# Mutating a minibinder against FagA

The surface of FagA covered by this binder runs along a helix near the start of the chain, continues over the loop that follows, and takes in a second loop from farther along the sequence. It is a mixture of hydrophobic and charged side chains. The target comes from Aquabacterium, and the sequence used may be one domain of the protein.

Target sequence: MERWDFLAMRVRCALYPDDPRVIDQLFTMGGWLHDSGDACAWDVAHRTANVLMDTAEDTALPWQWRCQCLDQVARPLGVMQHIGRMSDAPPHMSSEYRRITQALVQRLSALEIHRESW

Starting binder, a 92-residue minibinder: QIVEDIKKLFKDFFANEEDQKNFAAVFSLSPEELEELIEEAKTGDYEERKKVLMKLIKILLKIGKKVKNKKKKREFHKVAAELLEELEKIMQ

Modelled complex:
């Protein structure tokens, strides 16, 4: 978890805005946390999607970096959408997952509209 | 150095009562508790300083997201980036 948080901060602060490999490193560390049992798939996807969206929405950061983060949101968001549609979870949990996922989809859609007008 | 930059930034921020109320509502953290975190970043051992720096970076970025004034927003981001650079030096 600590290494994931560190990579997330590198992304969120745009410390190396010309090196998109830190985003790939974030995804790789998230996968490792899931595979090792340290975090569930929902937690990894939800945390990663929020880091990318918060970064993409931050107007203080370089435009190119914001766009790269925005381009990558679909990956963790797709995992969240899949989990929200699973029939194995209790109906209340599935409903809550779908609600949270829809809120992120709305944020993504709003920012994509703004990107098209630039 | 970096501790003084953080203290100045929050001193200016908390001069506004509305910002102070918004901070308390979001973080459940008093200005006194924040001051203690800032001091721990200066005087703590390696593990304590690392944890406190990560927490302070998260706080600064969350405040920066909510602040409407673009100059102040950039100040919070700038200090957060400075803390992350310091954290990277410590972790090497």
């Amino acid at each position: 978890m600590e290494r994931w948080d560190f990579l997330a901060m590198r992304v969120r602060c745009a410390l190396y805005p010309d090196d998109p490999r830190v985003i790939d490193q974030l995804f790789t560390m998230g996968g490792w946390l899931h595979d090792s049992g340290d975090a569930c798939a929902w937690d990894v996807a939800h945390r990663t999607a929020n880091v990318l969206m918060d970064t993409a929405e931050d107007t203080a950061l370089p435009w190119q970096w914001r766009c790269q983060c925005l381009d990558q949101v679909a990956r963790p968001l797709g995992v969240m959408q899949h989990i929200g549609r699973m029939s194995d979870a209790p109906p209340h949990m599935s409903s809550e997952y779908r609600r949270i996922t829809q809120a992120l989809v709305q944020r993504l859609s709003a920012l994509e509209i703004h990107r098209e007008s630039w | 150095q970096i501790v003084e930059d953080i203290k100045k930034l929050f001193k200016d921020f908390f001069a506004n009562e509305e910002d102070q109320k918004n901070f308390a509502a979001v973080f459940s953290l008093s200005p006194e508790e924040l001051e203690e975190l800032i001091e721990e970043a200066k005087t703590g051992d390696y593990e304590e300083r690392k944890k406190v720096l990560m927490k302070l970076i998260k706080i600064l970025l969350k405040i920066g997201k909510k602040v409407k004034n673009k100059k102040k927003k950039r100040e919070f981001h700038k200090v957060a980036a400075e803390l992350l650079e310091e954290l990277e030096k410590i972790m090497q």

The binder presented its helices 4 and 5 to this surface. A script chose the mutations, and each candidate was built on, and compared with, the best design so far, called the current lead. Every structure and outcome here came from computation, and no binding was measured.

## The hydrophobic face of the target helix and its rim

The first candidate combined L to F at position 61 with E to M at position 88. The binder's L61 had packed against target R12 and C13, while its E88 lay on target F6, formed a salt bridge with R10 and hydrogen-bonded to Y16. The pair ranked worse than the starting design, and no reliable pose emerged. Methionine cannot form that salt bridge, and phenylalanine may have been too bulky, but their effects could not be separated.

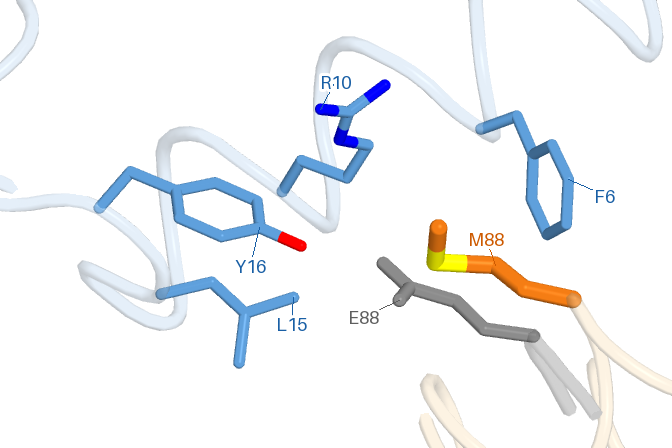
E to M at position 88 near target F6, R10, L15 and Y16, with the old side chain gray, the new one orange and target residues blue, as in all close-ups. Each close-up shows one of several predicted models, with close polar atoms joined by dashes; some don't hold up in repeat predictions, and the text doesn't count them.

L to I at position 61 changed only the shape of the side chain that met target R12 and C13. This was predicted to weaken binding, and the binder could not be placed with confidence. Isoleucine is as hydrophobic as leucine but branches nearer the backbone, so the site probably selects for shape.

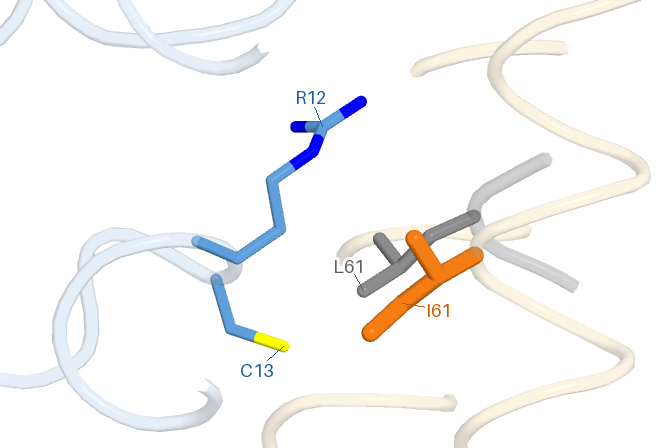
L to I at position 61, beside target R12 and C13.

Next came A to L at position 80 with L to K at position 84. The alanine had only grazed target C13, whereas the leucine sat among target F6, M9, R10, C13 and L15. The predicted effect was negative, with no dependable model of the complex. A charge in that largely hydrophobic hollow seems costly, though crowding at position 80 could also have contributed.

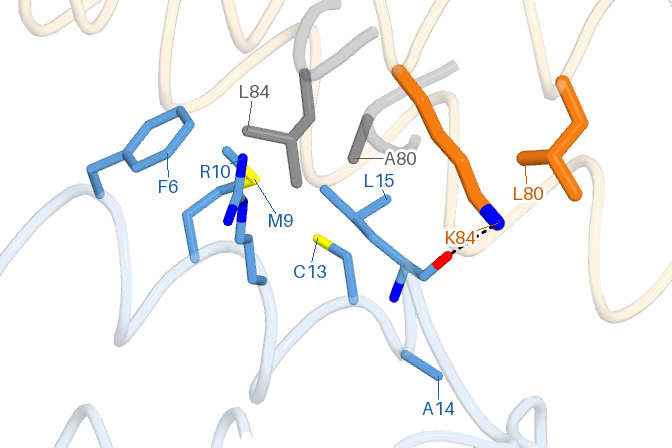
L to K at position 84 and A to L at position 80, with target F6, M9, R10, C13 and L15.

I to W at position 57 enlarged a side chain that rested on target M9. Predicted binding was weaker, and the pose was uncertain. The space next to the methionine may be unable to accommodate an indole ring.

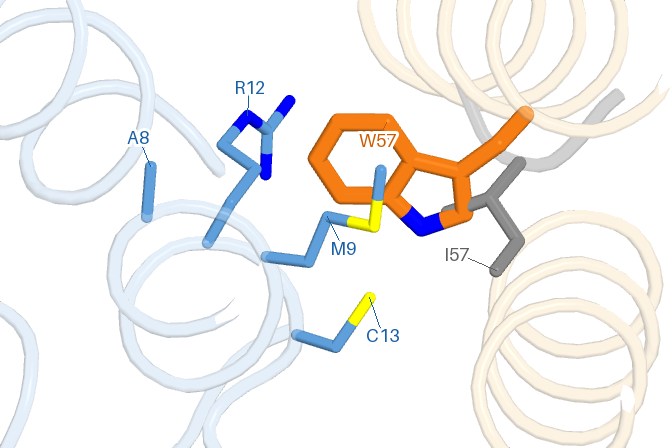
I to W at position 57, near target A8, M9, R12 and C13.

E to Y at position 88 replaced the glutamate that engaged target F6, R10 and Y16. The mutation was computed to be unfavorable and left the binding mode unresolved. Tyrosine can pack and hydrogen-bond, but it has no negative charge to offer the arginine, which suggests that the carboxylate mattered.

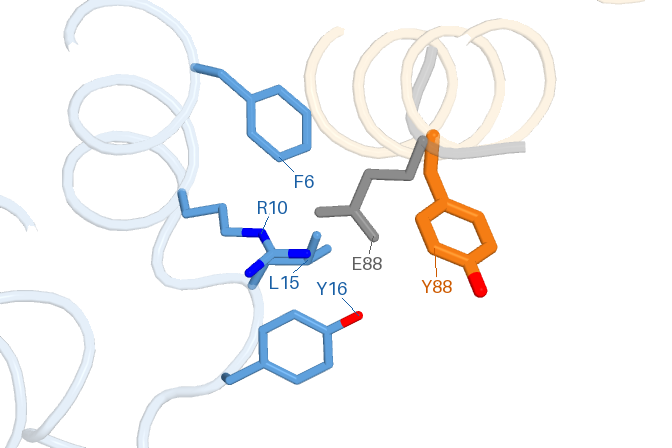
E to Y at position 88, laid onto the earlier design's pose, with target F6, R10, L15 and Y16.

Another candidate paired A to L at position 80, which skimmed target C13, with E to M at position 88, the partner of target F6, R10 and Y16. It ranked worse and gave no trustworthy pose. Added bulk or lost polar contacts could each account for that. The starting design remained the current lead.

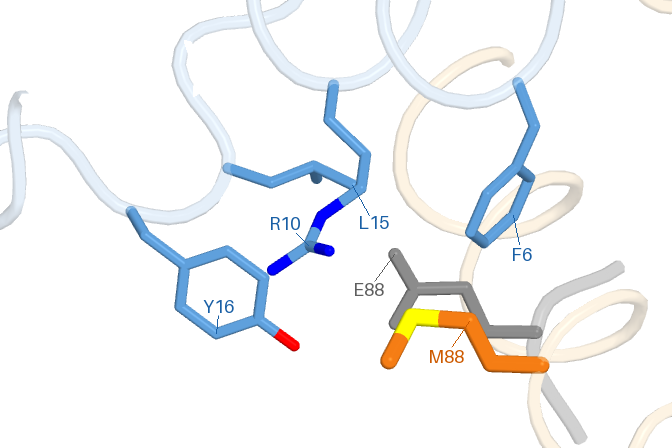
E to M at position 88, shown against target F6, R10, L15 and Y16.

## Along the target helix and out to the second loop

G to K at position 64 put a side chain where helix 4 had made no consistent contact with the target. This was predicted to strengthen binding, and the candidate became the current lead. The lysine formed a salt bridge with target D58, although it also lay near the positive charge of target R12, and the binder's K73 lost its packing on target A60. Replacing glycine may have steadied the helix or simply brought a side chain within reach of the target, so the gain need not have come from the charge.

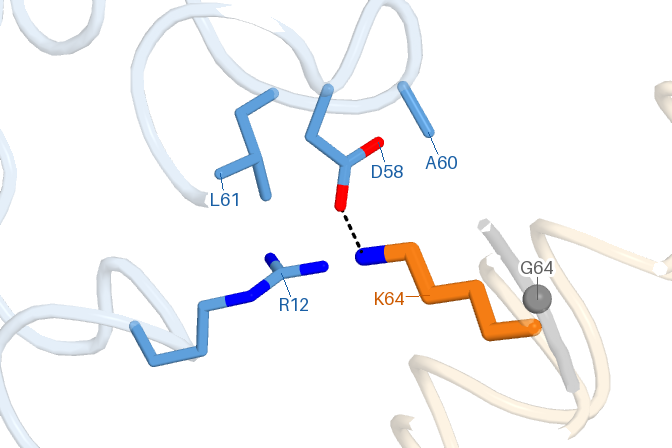
G to K at position 64, with target R12, D58, A60 and L61.

I to V at position 57 trimmed one carbon from the residue lying on target M9. Predicted binding was weaker than for the current lead. Valine still packed on the methionine, so the contacts alone did not explain the loss. Since tryptophan had also fared worse, isoleucine may be close to the size this space prefers.

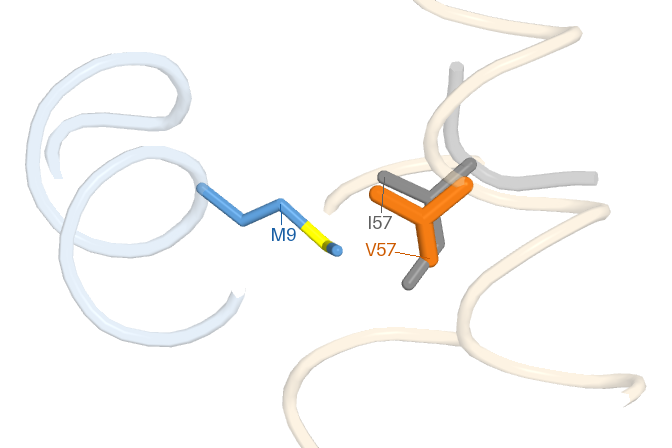
I to V at position 57, next to target M9.

M to E at position 54 altered a residue that, in the current lead, packed against target E2, D5 and M9. The candidate ranked far worse, and its placement was unreliable. The likely reason is that it exchanged hydrophobic packing for a negative charge beside the target's own acidic residues.

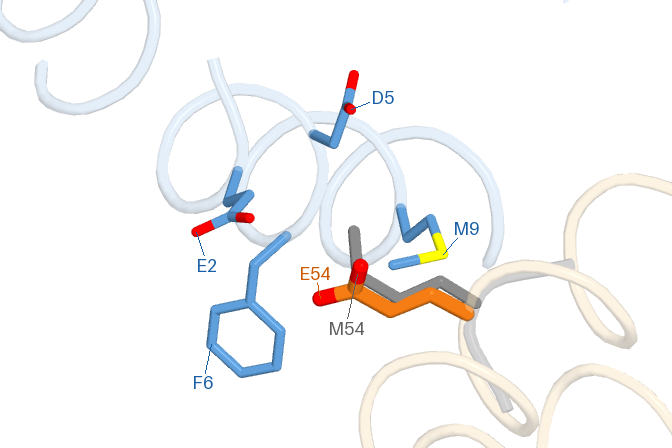
M to E at position 54, among target E2, D5, F6 and M9.

L to E at position 84 came together with E to L at position 85. The binder's L84 had filled the hollow around target F6, M9, R10, C13 and L15, and its E85 had leaned on target L15. The predicted effect was strongly negative, and no convincing complex was obtained. Both candidates with a charge at position 84 had now ranked worse, which points to a need for hydrophobic packing there, although each carried a second mutation.

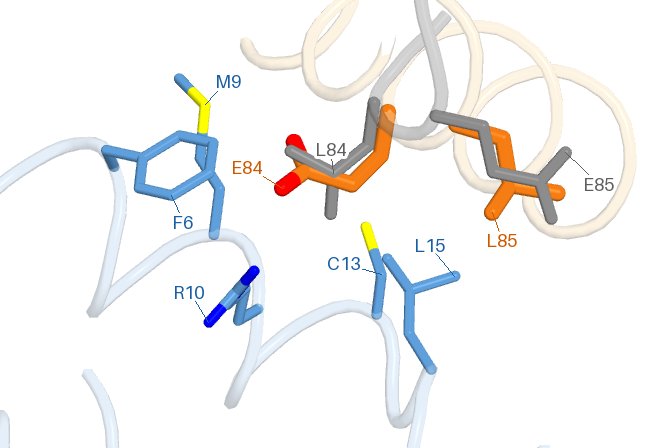
L to E at position 84 and E to L at position 85, with target F6, M9, R10, C13 and L15.

The next pair was M to F at position 54 and K to Q at position 70. The methionine had contacted target E2, D5 and M9, and the lysine had no stable partner on the target. The combination was computed to be favorable, and both mutations entered the current lead. The binder's F54 kept the methionine's contacts and also reached target F6, its Q70 hydrogen-bonded to target T59, and its K73 returned to target A60. Wider aromatic packing and the new hydrogen bond are both plausible causes, and neither was tested alone.

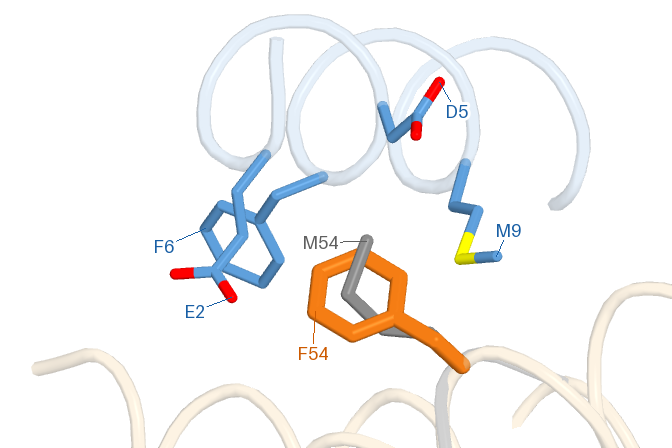
M to F at position 54, facing target E2, D5, F6 and M9.

R to N at position 74 was then combined with H to Q at position 77. The arginine had just brushed target A60, and the histidine packed on target C13 and L61. This candidate ranked better, and both mutations were carried forward. The binder's N74 remained marginal, while Q77 hydrogen-bonded to the backbone of target C13 and packed on target A60 and L61, much as the histidine had in the starting design. Elsewhere, the binder's Q70 added packing and a backbone hydrogen bond with target T59, and its E88 gained contact with target L15. Helix 5 may have seated more closely against the loops, but the credit belongs to the pair.

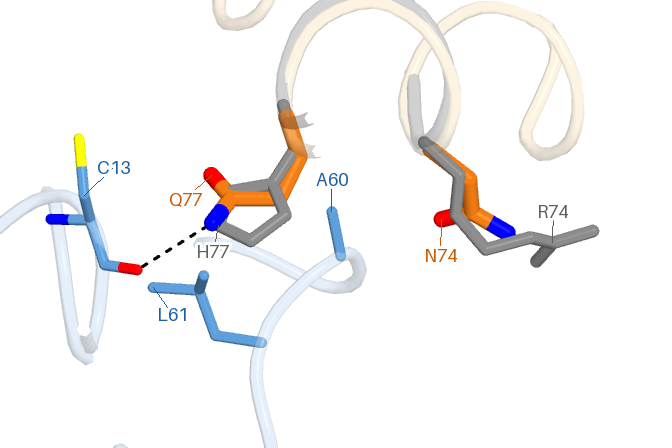
H to Q at position 77 and R to N at position 74, with target C13, A60 and L61.

## The loop contacts and positions around the interface

F to A at position 27 and F to I at position 76 replaced aromatic residues in helices 2 and 5, neither of which made lasting contact with the target. Predicted binding was essentially unchanged, and the current lead was kept. The replacements also stayed clear of the target, which probably explains the indifference.

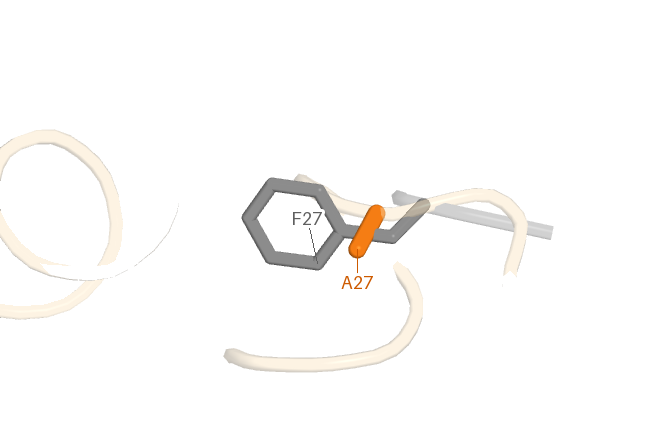
F to A at position 27, with no target residue close enough to be drawn.

E to K at position 85 reversed the charge of a residue packed against target L15. It ranked about the same and was not adopted. Lysine made the same contact, presumably because the aliphatic stem of either side chain can lie against a leucine.

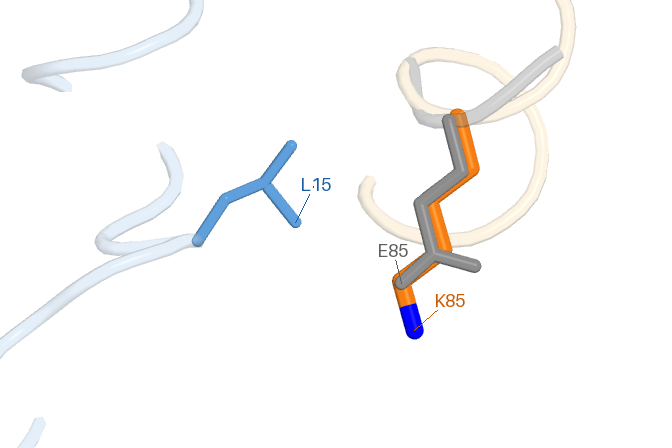
E to K at position 85, alongside target L15.

F to L at position 54 was paired with Q to Y at position 77. The phenylalanine had covered target E2, D5, F6 and M9, and the glutamine had bonded to the backbone of target C13 while packing on target A60 and L61. Together they were predicted to weaken binding sharply, and the pose became uncertain. Leucine offers less surface than phenylalanine, and tyrosine may be too large to sit between the target's helix and loop, so either could have been responsible.

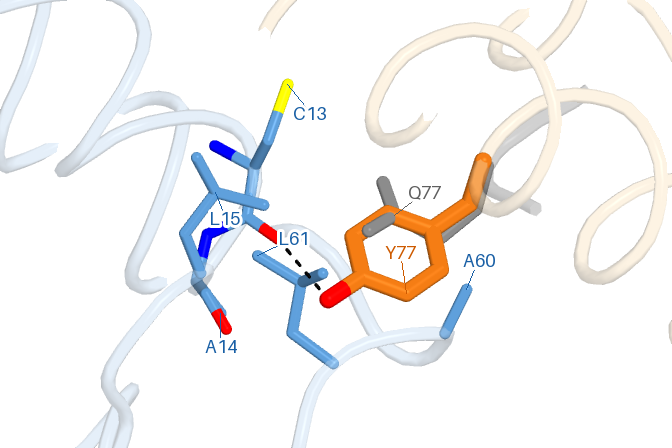
Q to Y at position 77, near target C13, A14, L15, A60 and L61.

A to V at position 81 accompanied E to K at position 85, where the alanine had lightly touched target L15 and the glutamate had packed on it. The predicted effect was neutral, so neither was retained. Valine grazed target C13 and L15, and lysine kept the packing. The binder's E88 lost its salt bridge to target R10 and its contact with target L15 at no apparent cost, a caution against attributing that glutamate's value to the salt bridge alone.

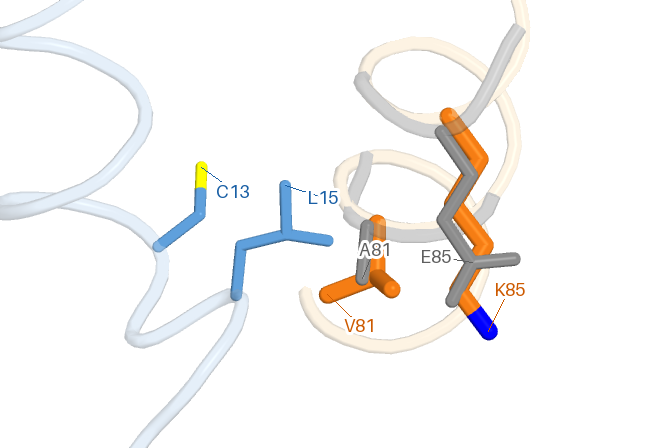
E to K at position 85 and A to V at position 81, with target C13 and L15.

A to M at position 80 lengthened a side chain that made only glancing contact with target C13. The mutation was computed to be unfavorable. Methionine gained no real packing, while the binder's L61 lost contact with target C13 and its E88 with target L15. Extra bulk here may nudge the helices out of position, which would also fit the candidates that carried leucine.

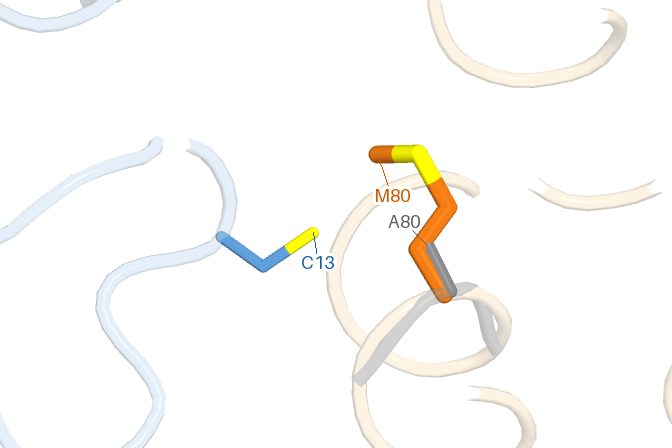
A to M at position 80, beside target C13.

## The polar margins

D to N at position 45, in a binder loop, and K to Q at position 51, in helix 4, neutralized residues with no persistent target contacts. The candidate ranked level with the current lead and was set aside. The binder's N45 stayed away from the target, and Q51 hydrogen-bonded to target E2. Such a peripheral bond probably gains little over bonding to water.

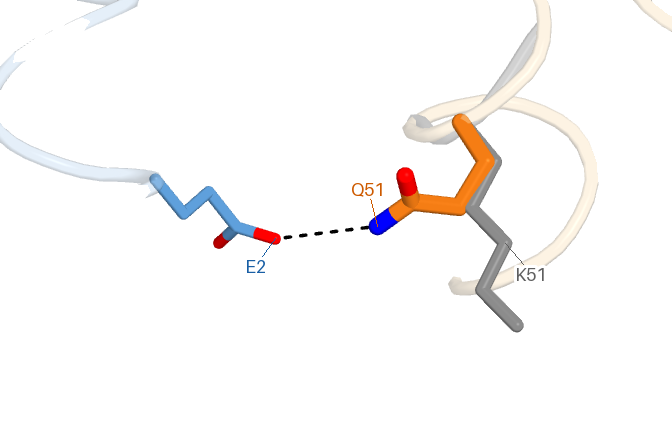
K to Q at position 51, near target E2.

K to I at position 64 removed the charge that paired with target D58 and lay close to target R12. Predicted binding hardly changed, and the lysine stayed. Isoleucine made only slight contact with those residues, the binder's L61 came off target C13, and its Q77 lost the hydrogen bond to that cysteine's backbone. The lysine's attraction and repulsion may have roughly cancelled, with the earlier gain owed more to replacing glycine.

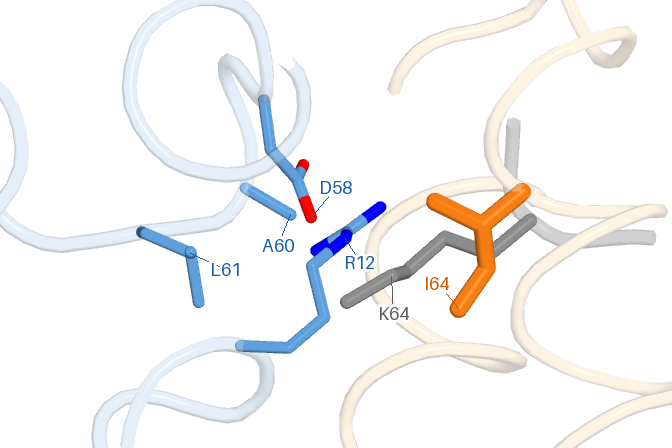
K to I at position 64, with target R12, D58, A60 and L61.

## The whole interface

The best design carried M to F at position 54, G to K at position 64, K to Q at position 70, R to N at position 74 and H to Q at position 77. It ranked far better than the start, and its interface was predicted with confidence.

Final binder: QIVEDIKKLFKDFFANEEDQKNFAAVFSLSPEELEELIEEAKTGDYEERKKVLFKLIKILLKIKKKVKNQKKKNEFQKVAAELLEELEKIMQ

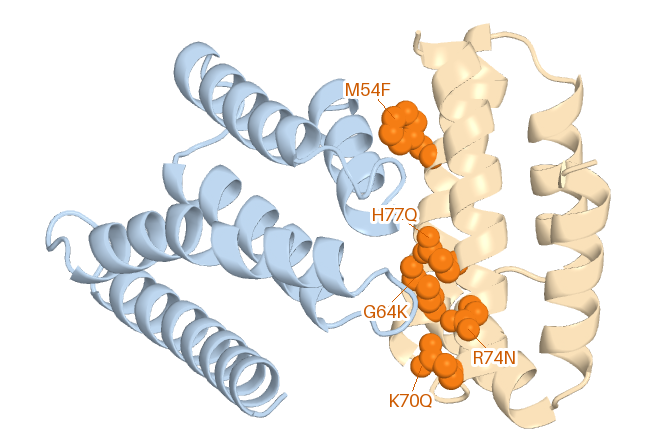
The final complex, with the target pale blue, the binder pale orange and the side chains that differ from the start as orange spheres.

The predictions favor a closely fitted hydrophobic core against target F6, M9 and C13. In the binder, that means isoleucine at position 57, leucine at 61 and 84, and a large hydrophobic residue such as phenylalanine at 54, with L87 and M91 also covering target F6. Position 80 seems best left small.

Around the core, they favor glutamate at binder position 88, facing target R10 and Y16, and a residue other than glycine at 64, where lysine and isoleucine served about equally. Glutamines at 70 and 77 supplied hydrogen bonds to target T59 and the backbone of target C13, though each arrived with another mutation. The binder's K50, K58 and K65 paired with target E2, D5 and D54, respectively, but were never varied. Position 85 tolerated either charge.

The changes to avoid, on these predictions, are an acid at binder position 54, probably any charge at 84, added bulk at 80, and a change of size or branching at 57 or 61, where even conservative mutations weakened predicted binding.